# Nanobody design against an Agrobacterium ArsR/SmtB family metalloregulator

Target, an ArsR/SmtB family transcription factor from Agrobacterium: MLKPVDLMAAMANEHRLDILRLLLQQEINVSDLANRIGLSHSALSQHLAKLRAFNLVQTRRDAQTVYYSSRHHAARMLIDCLDAIENEPSHPIERSKLDHEVNEYALL

Starting nanobody, numbered sequentially along the chain: QVQLVESGGGLVQVGGSLRLSCVVSGSISSLYLIGWYRQAPGKRREMVADINYNGIAFYAGSVKGRFTISRDNAKKTSYLQMNNVKPEDTGVYYCRLLYGRSYWGQGTQVTVSS

Structures and binding changes alike are computed rather than measured, and each outcome reflects how a model rates the variant's predicted interface.

## Trial 1

Replacing Y with F at position 53, in CDR2, is predicted to strengthen binding over the starting nanobody. Y53 only grazes target G38 and K97, and F53, which lacks the hydroxyl, grazes just G38. Elsewhere, binder R101 loses its contact with target D83. These contacts do not explain the improvement. The variant becomes the reference, the design on which further replacements are made and judged.

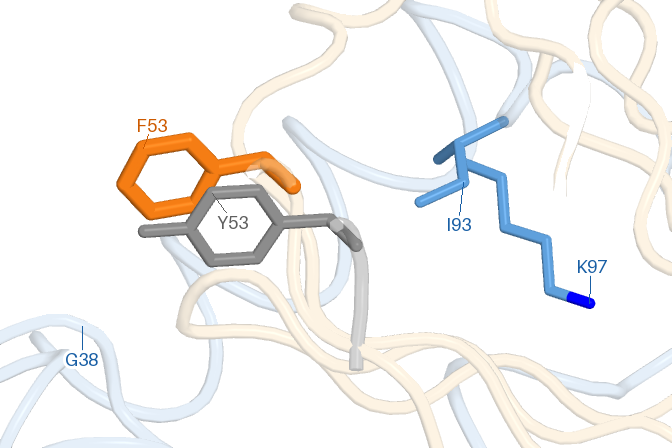
Y to F at position 53 near target G38, I93 and K97, with the old side chain gray, the new one orange and target residues blue. These views use one predicted model apiece and draw its polar contacts as dashes; the text counts only contacts that most of the models share.

## Trial 2

Three replacements come together: L to M at position 33, D to E at position 50 and R to M at position 101. Predicted affinity is far lower, and the model cannot place the variant with confidence.

In the reference, L33 in CDR1 rests against target L22 and R36, D50 in CDR2 forms a salt bridge with target R36, and R101 in CDR3 forms one with target E86. Methionine cannot supply that positive charge, and the other replacements alter shape or reach. Any of them could be responsible, and none is kept.

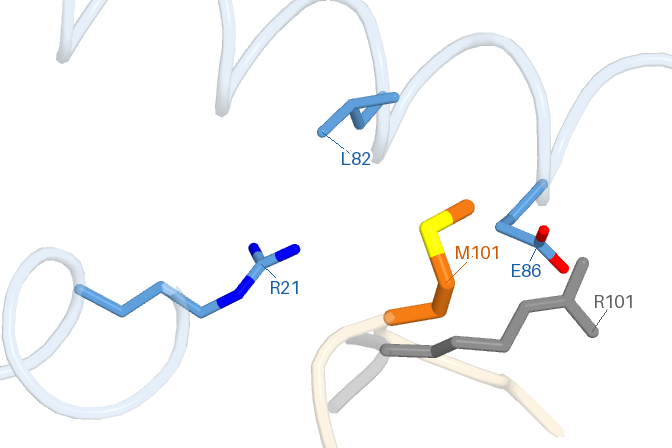
R to M at position 101, with target R21, L82 and E86.

## Trial 3

G to W at position 100, in CDR3, brings a large predicted loss, with no reliable binding pose. G100 hydrogen-bonds to target D18 through its backbone. Having no side chain, glycine lets a loop approach closely and bend in unusual ways, so tryptophan probably crowds the site or distorts the loop. G100 stays.

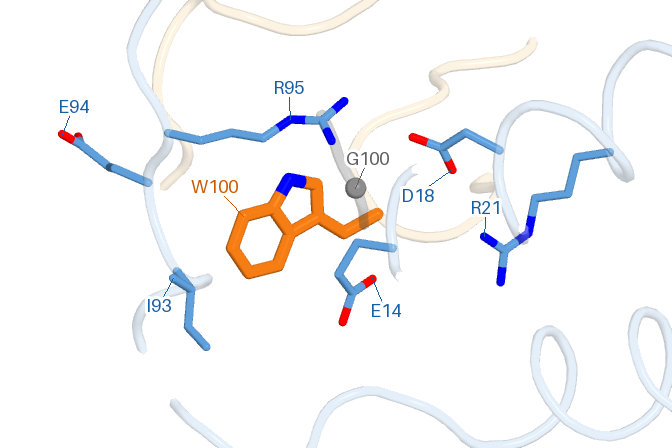
G to W at position 100, with target residues including E14, D18 and R21.

## Trial 4

With Y to N at position 99, in CDR3, predicted affinity is far higher. Y99 only brushes target D18, and N99 lightly touches both E14 and D18. The clearer change is along the loop, where the backbone of binder S102 gains a hydrogen bond to target E86. A small polar residue beside this acidic patch may let CDR3 settle better than a bulky ring does. N99 joins F53 in the reference.

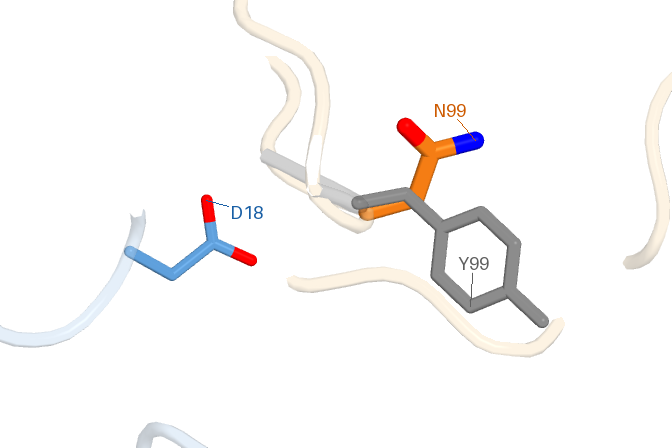
Y to N at position 99, beside target D18.

## Trial 5

This trial combines N to T at position 52, F to Q at position 58 and L to Q at position 98. The variant underperforms in silico by a wide margin and has no dependable pose.

In the reference, N52 hydrogen-bonds to the backbone of target N35, and its CDR2 neighbor F58 lies against target D32 and R36. L98 in CDR3 presses on target R21 and L22. Threonine may not reach the backbone, while the glutamines put polar groups where nonpolar surfaces were. These effects cannot be separated, and the set is dropped.

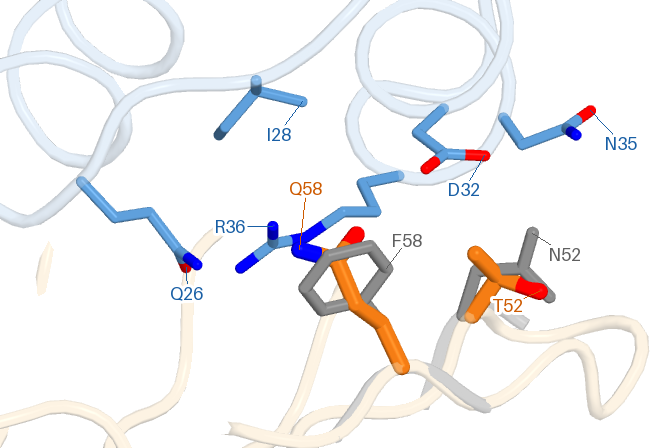
F to Q at position 58 and N to T at position 52, overlaid on the earlier pose near target D32, N35 and R36.

## Trial 6

N to R at position 99 is predicted to weaken binding greatly. Arginine might seem a natural partner for the target's E14 and D18, which N99 skims, but R99 merely brushes D18 and forms no salt bridge. Binder L98 gains contact with D18, evidently without compensating. As with tyrosine, the larger side chain may fit this part of the loop poorly. The reference keeps N99.

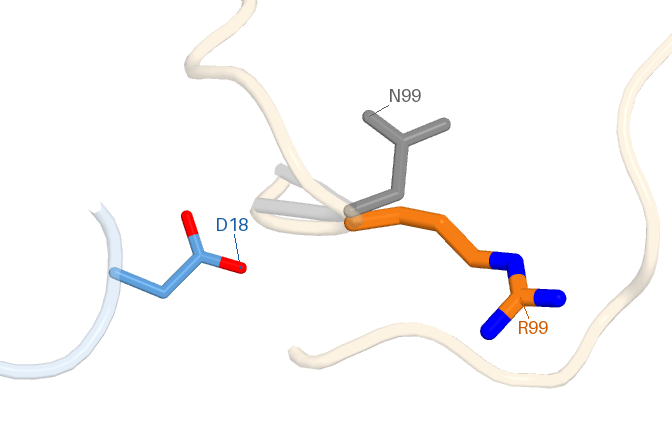
N to R at position 99, beside target D18.

## Trial 7

F to Y at position 58 yields a predicted gain. Both rings lie against target D32 and R36, so the contacts do not show why. Tyrosine preserves the flat aromatic face and adds a hydroxyl, which may suit these charged neighbors, although no new hydrogen bond appears. Y58 is carried into the reference.

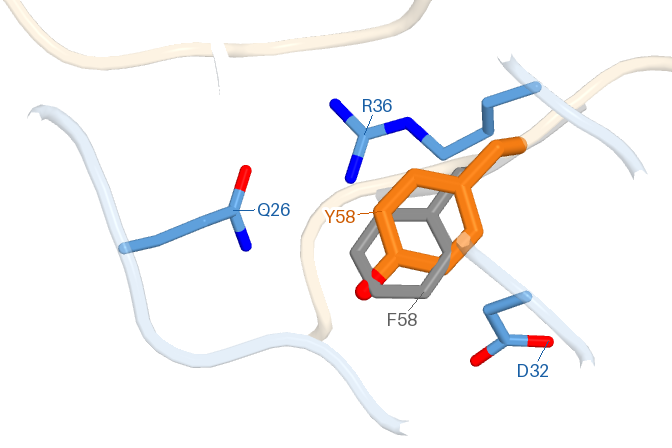
F to Y at position 58, with target Q26, D32 and R36.

## Trial 8

The replacements are Y to E at position 58, L to H at position 98 and G to N at position 100. Predicted affinity falls steeply, and no trustworthy pose emerges.

Glutamate removes the ring that covers target D32 and R36 and brings a negative charge near D32. Histidine replaces a leucine nestled against target D18, R21 and L22. Asparagine adds a side chain where the G100 backbone hydrogen-bonds to D18 and R21. Each is a plausible cause, and the reference stands.

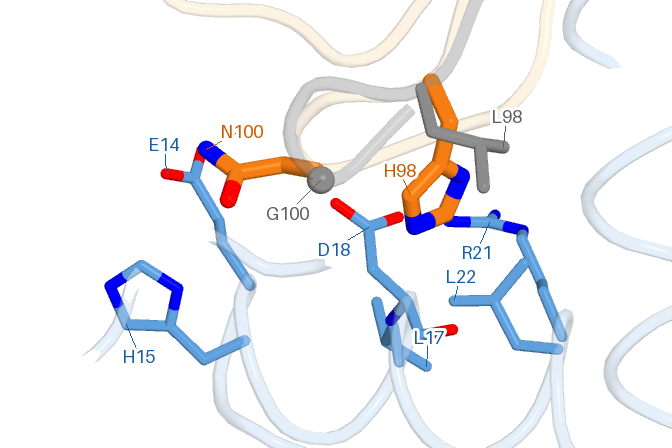
L to H at position 98 and G to N at position 100, overlaid on the earlier pose near target D18, R21 and L22.

## Trial 9

On its own, L to N at position 98 produces a large predicted loss and leaves the pose uncertain. Asparagine is close to leucine in size, but polar. L98 sits against target L22 and the side chains of D18 and R21, so the result suggests that this spot needs a nonpolar surface despite the charges around it. L98 is retained.

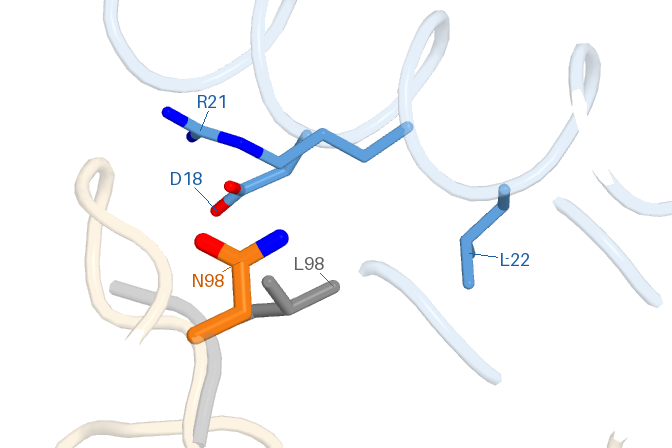
L to N at position 98, overlaid on the earlier pose with target D18, R21 and L22.

## Trial 10

Here N to Q at position 52 accompanies L to N at position 98 and R to K at position 101. Predicted affinity is far lower, with no convincing placement on the target.

Glutamine lengthens the side chain that reaches the backbone of target N35, and lysine offers target E86 a differently shaped positive group. Since N98 alone already causes a large drop, little can be learned about these conservative replacements. All are discarded.

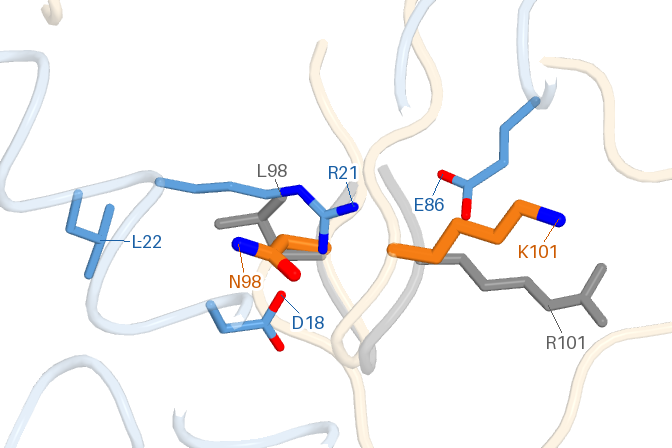
L to N at position 98 and R to K at position 101, overlaid on the earlier pose with target D18, R21, L22 and E86.

## Trial 11

CDR3 receives L to D at position 98, N to D at position 99 and Y to K at position 103. Together they are predicted to weaken binding severely, and the model finds no firm pose.

The aspartates would sit near the target's acidic E14 and D18, inviting repulsion, and one displaces the leucine that meets target L22. Y103 has only glancing contact with target E86 and N87, and any benefit from a lysine there is hidden. The reference is unchanged.

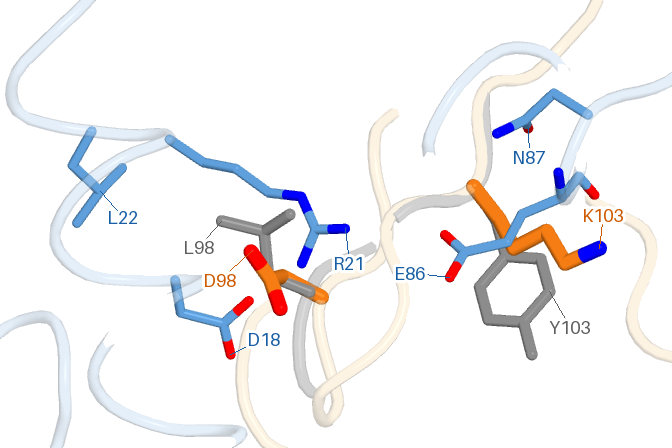
L to D at position 98 and Y to K at position 103, overlaid on the earlier pose with target D18, R21, L22, E86 and N87.

## Trial 12

N to R at position 99 returns, now on a reference containing Y58. It underperforms in silico, though less severely than before. This time R99 forms a salt bridge with target E14, which N99 only skims, and binder I56 gains contact with target N35. A new charge pair is thus no guarantee of improvement, perhaps because fitting the long side chain costs more than the pairing returns. N99 remains.

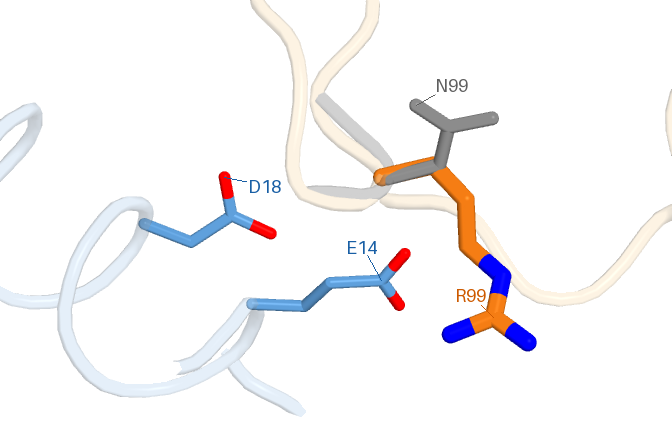
N to R at position 99, with target E14 and D18.

## Trial 13

Predicted affinity drops sharply with L to F at position 33. F33 lies against target L22 and R36 just as L33 does, so the contacts alone do not account for the drop. The larger, rigid ring may fit poorly in a space that suits branched leucine. The reference keeps L33.

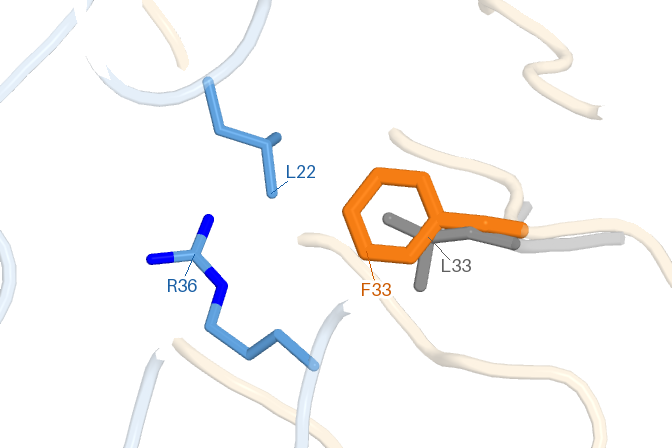
L to F at position 33, with target L22 and R36.

## Trial 14

L to D at position 33 gives a large predicted loss, and the variant cannot be placed reliably. Aspartate could in principle pair with target R36, but it also puts a charge against target L22 and removes leucine's nonpolar surface. Taken with the phenylalanine result, this suggests that the position needs both hydrophobicity and the proper shape. L33 stays.

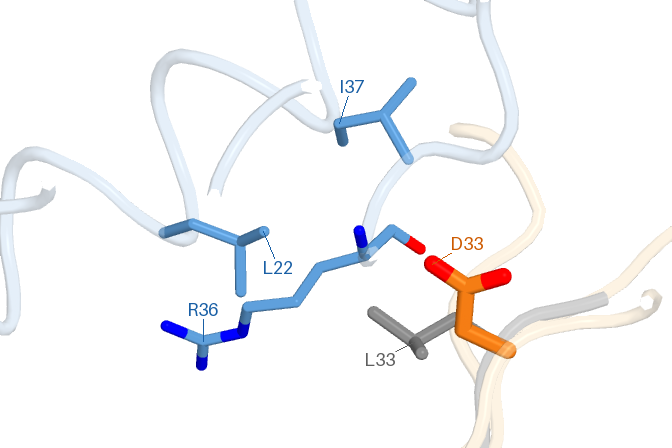
L to D at position 33, overlaid on the earlier pose with target L22, R36 and I37.

## Trial 15

This variant carries N to D at position 52, Y to F at position 58 and S to D at position 102. It falls far short of the reference in silico, with no credible pose.

F58 supported a pose in earlier designs, so suspicion falls mainly on the aspartates. D52 lacks the amide that N52 can use to donate a hydrogen bond to the backbone of target N35. S102 touches target R21 and hydrogen-bonds through its backbone to E86 and N87, so D102 would bring a negative charge close to E86. Nothing is carried forward.

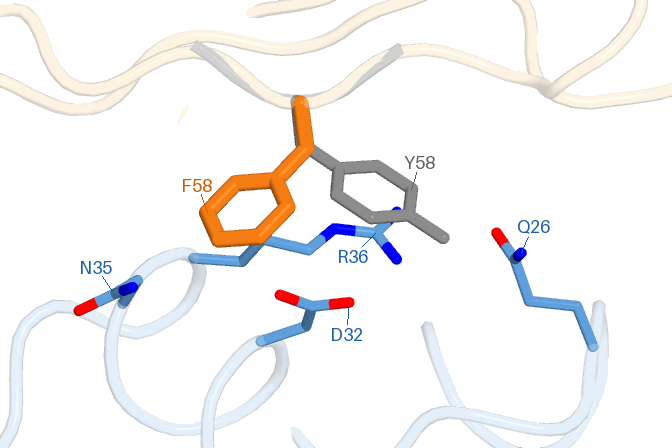
Y to F at position 58, overlaid on the earlier pose with target Q26, D32, N35 and R36.

## Trial 16

Tested alone, L to H at position 98 is predicted to weaken binding greatly, and the pose is again unresolved. A flat, polar ring appears to be a poor substitute for leucine against target D18, R21 and L22. This replacement could by itself account for the result of trial 8. L98 is kept.

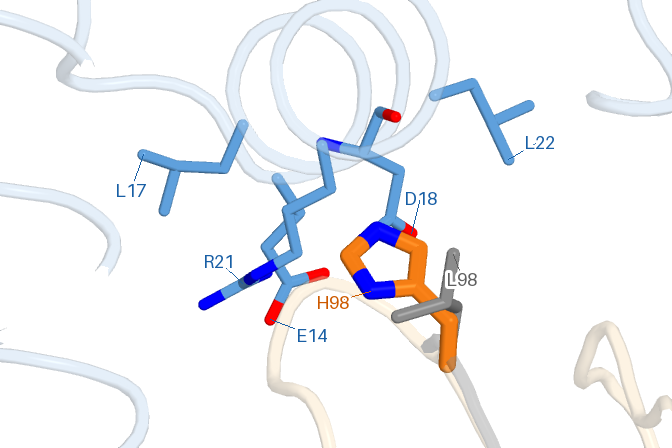
L to H at position 98, overlaid on the earlier pose with target residues including D18, R21 and L22.

## Trial 17

The replacements are L to I at position 31, Y to R at position 32 and Y to W at position 103. The variant outperforms the reference in silico.

In CDR1, Y32 has no persistent contact in the reference, whereas R32 forms a salt bridge with target E14 and a hydrogen bond with H15. Position 31 makes no lasting contact with either side chain, and W103, like Y103, only grazes target E86 and N87. Elsewhere, binder I56 gains contact with target N35, while L98 loses contact with R21 and S102 loses its backbone bond to N87.

R32 is the most visible explanation, but no variant isolates it. All three replacements enter the reference.

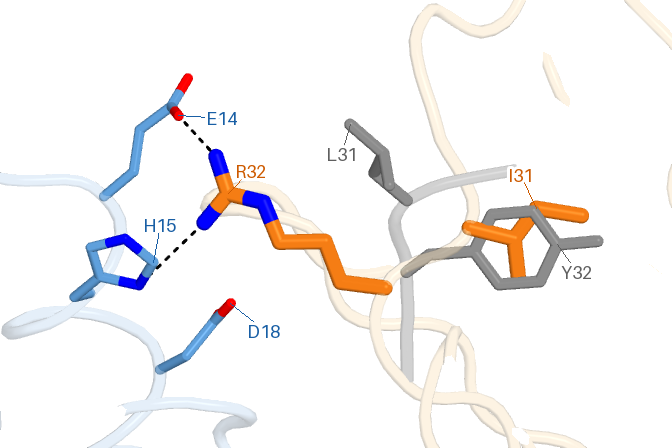
Y to R at position 32 and L to I at position 31, with target E14, H15 and D18.

## Trial 18

R to N at position 32 is combined with R to W at position 101 and W to Y at position 103. Predicted affinity is far lower.

N32 hydrogen-bonds to target E14 but loses the salt bridge and the bond to H15. W101 lies against target L82 and E86, giving up the salt bridge to E86. Y103 gains a hydrogen bond and closer contact with E86, while binder L33 loses contact with target R36 and I56 with N35. The new neutral contacts apparently cannot replace the charge pairs, though the blame cannot be assigned to one position. The reference is retained.

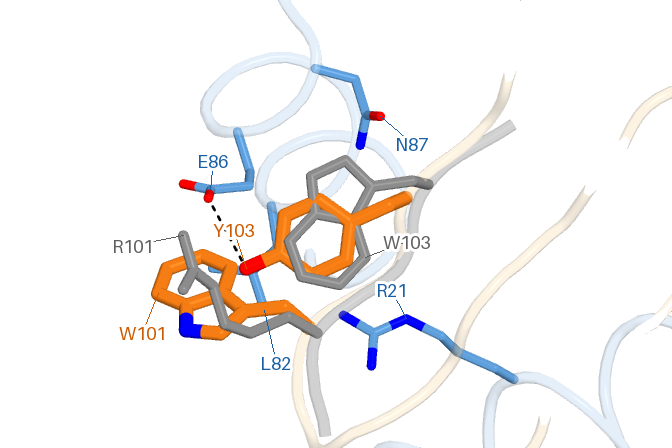
R to W at position 101 and W to Y at position 103, with target R21, L82, E86 and N87.

## What this target wants from a binder

The best design comes from trial 17. It carries I31, R32, F53, Y58, N99 and W103, has a confidently modelled interface, and shows far higher predicted affinity than the starting nanobody.

Final sequence: QVQLVESGGGLVQVGGSLRLSCVVSGSISSIRLIGWYRQAPGKRREMVADINFNGIAYYAGSVKGRFTISRDNAKKTSYLQMNNVKPEDTGVYYCRLLNGRSWWGQGTQVTVSS

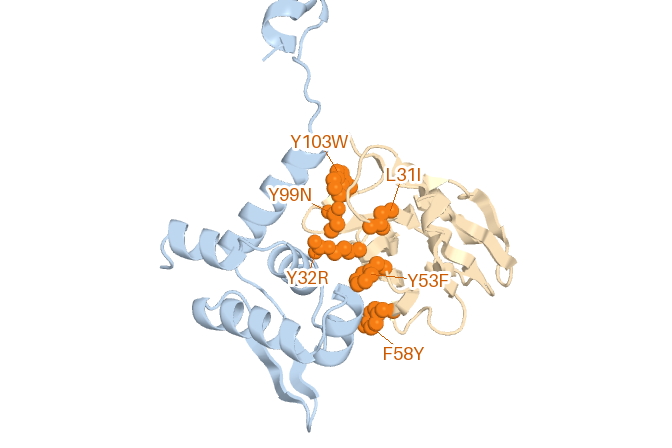
The final complex, with the target pale blue, the binder pale orange and side chains that differ from the start as orange spheres.

The predictions favor a snug nonpolar center on the target's helical surface. Binder L33 and L98 both meet target L22, and every single replacement tried at either position brings a large predicted loss. In CDR3, they favor glycine at position 100, whose backbone bonds to target D18 and R21, and small, neutral asparagine at position 99. Tyrosine is preferred at position 58, against target D32 and R36, and phenylalanine at position 53, for reasons the contacts leave unclear.

Around this center, the favored design matches charges: binder R32 with target E14, R101 with E86, R96 with D83, and D50 with R36. Binder N52 bonds to the backbone of target N35, S102 rests on R21, and framework Y37 and R45 meet Q25. These positions are changed only in groups or not at all, so their individual importance is less certain.

The predictions argue against polar residues at position 98, an aromatic ring or aspartate at 33, and bulky side chains at 99 or 100. More tentatively, they disfavor extra negative charge in CDR3 and the loss of the arginines facing target E14 and E86.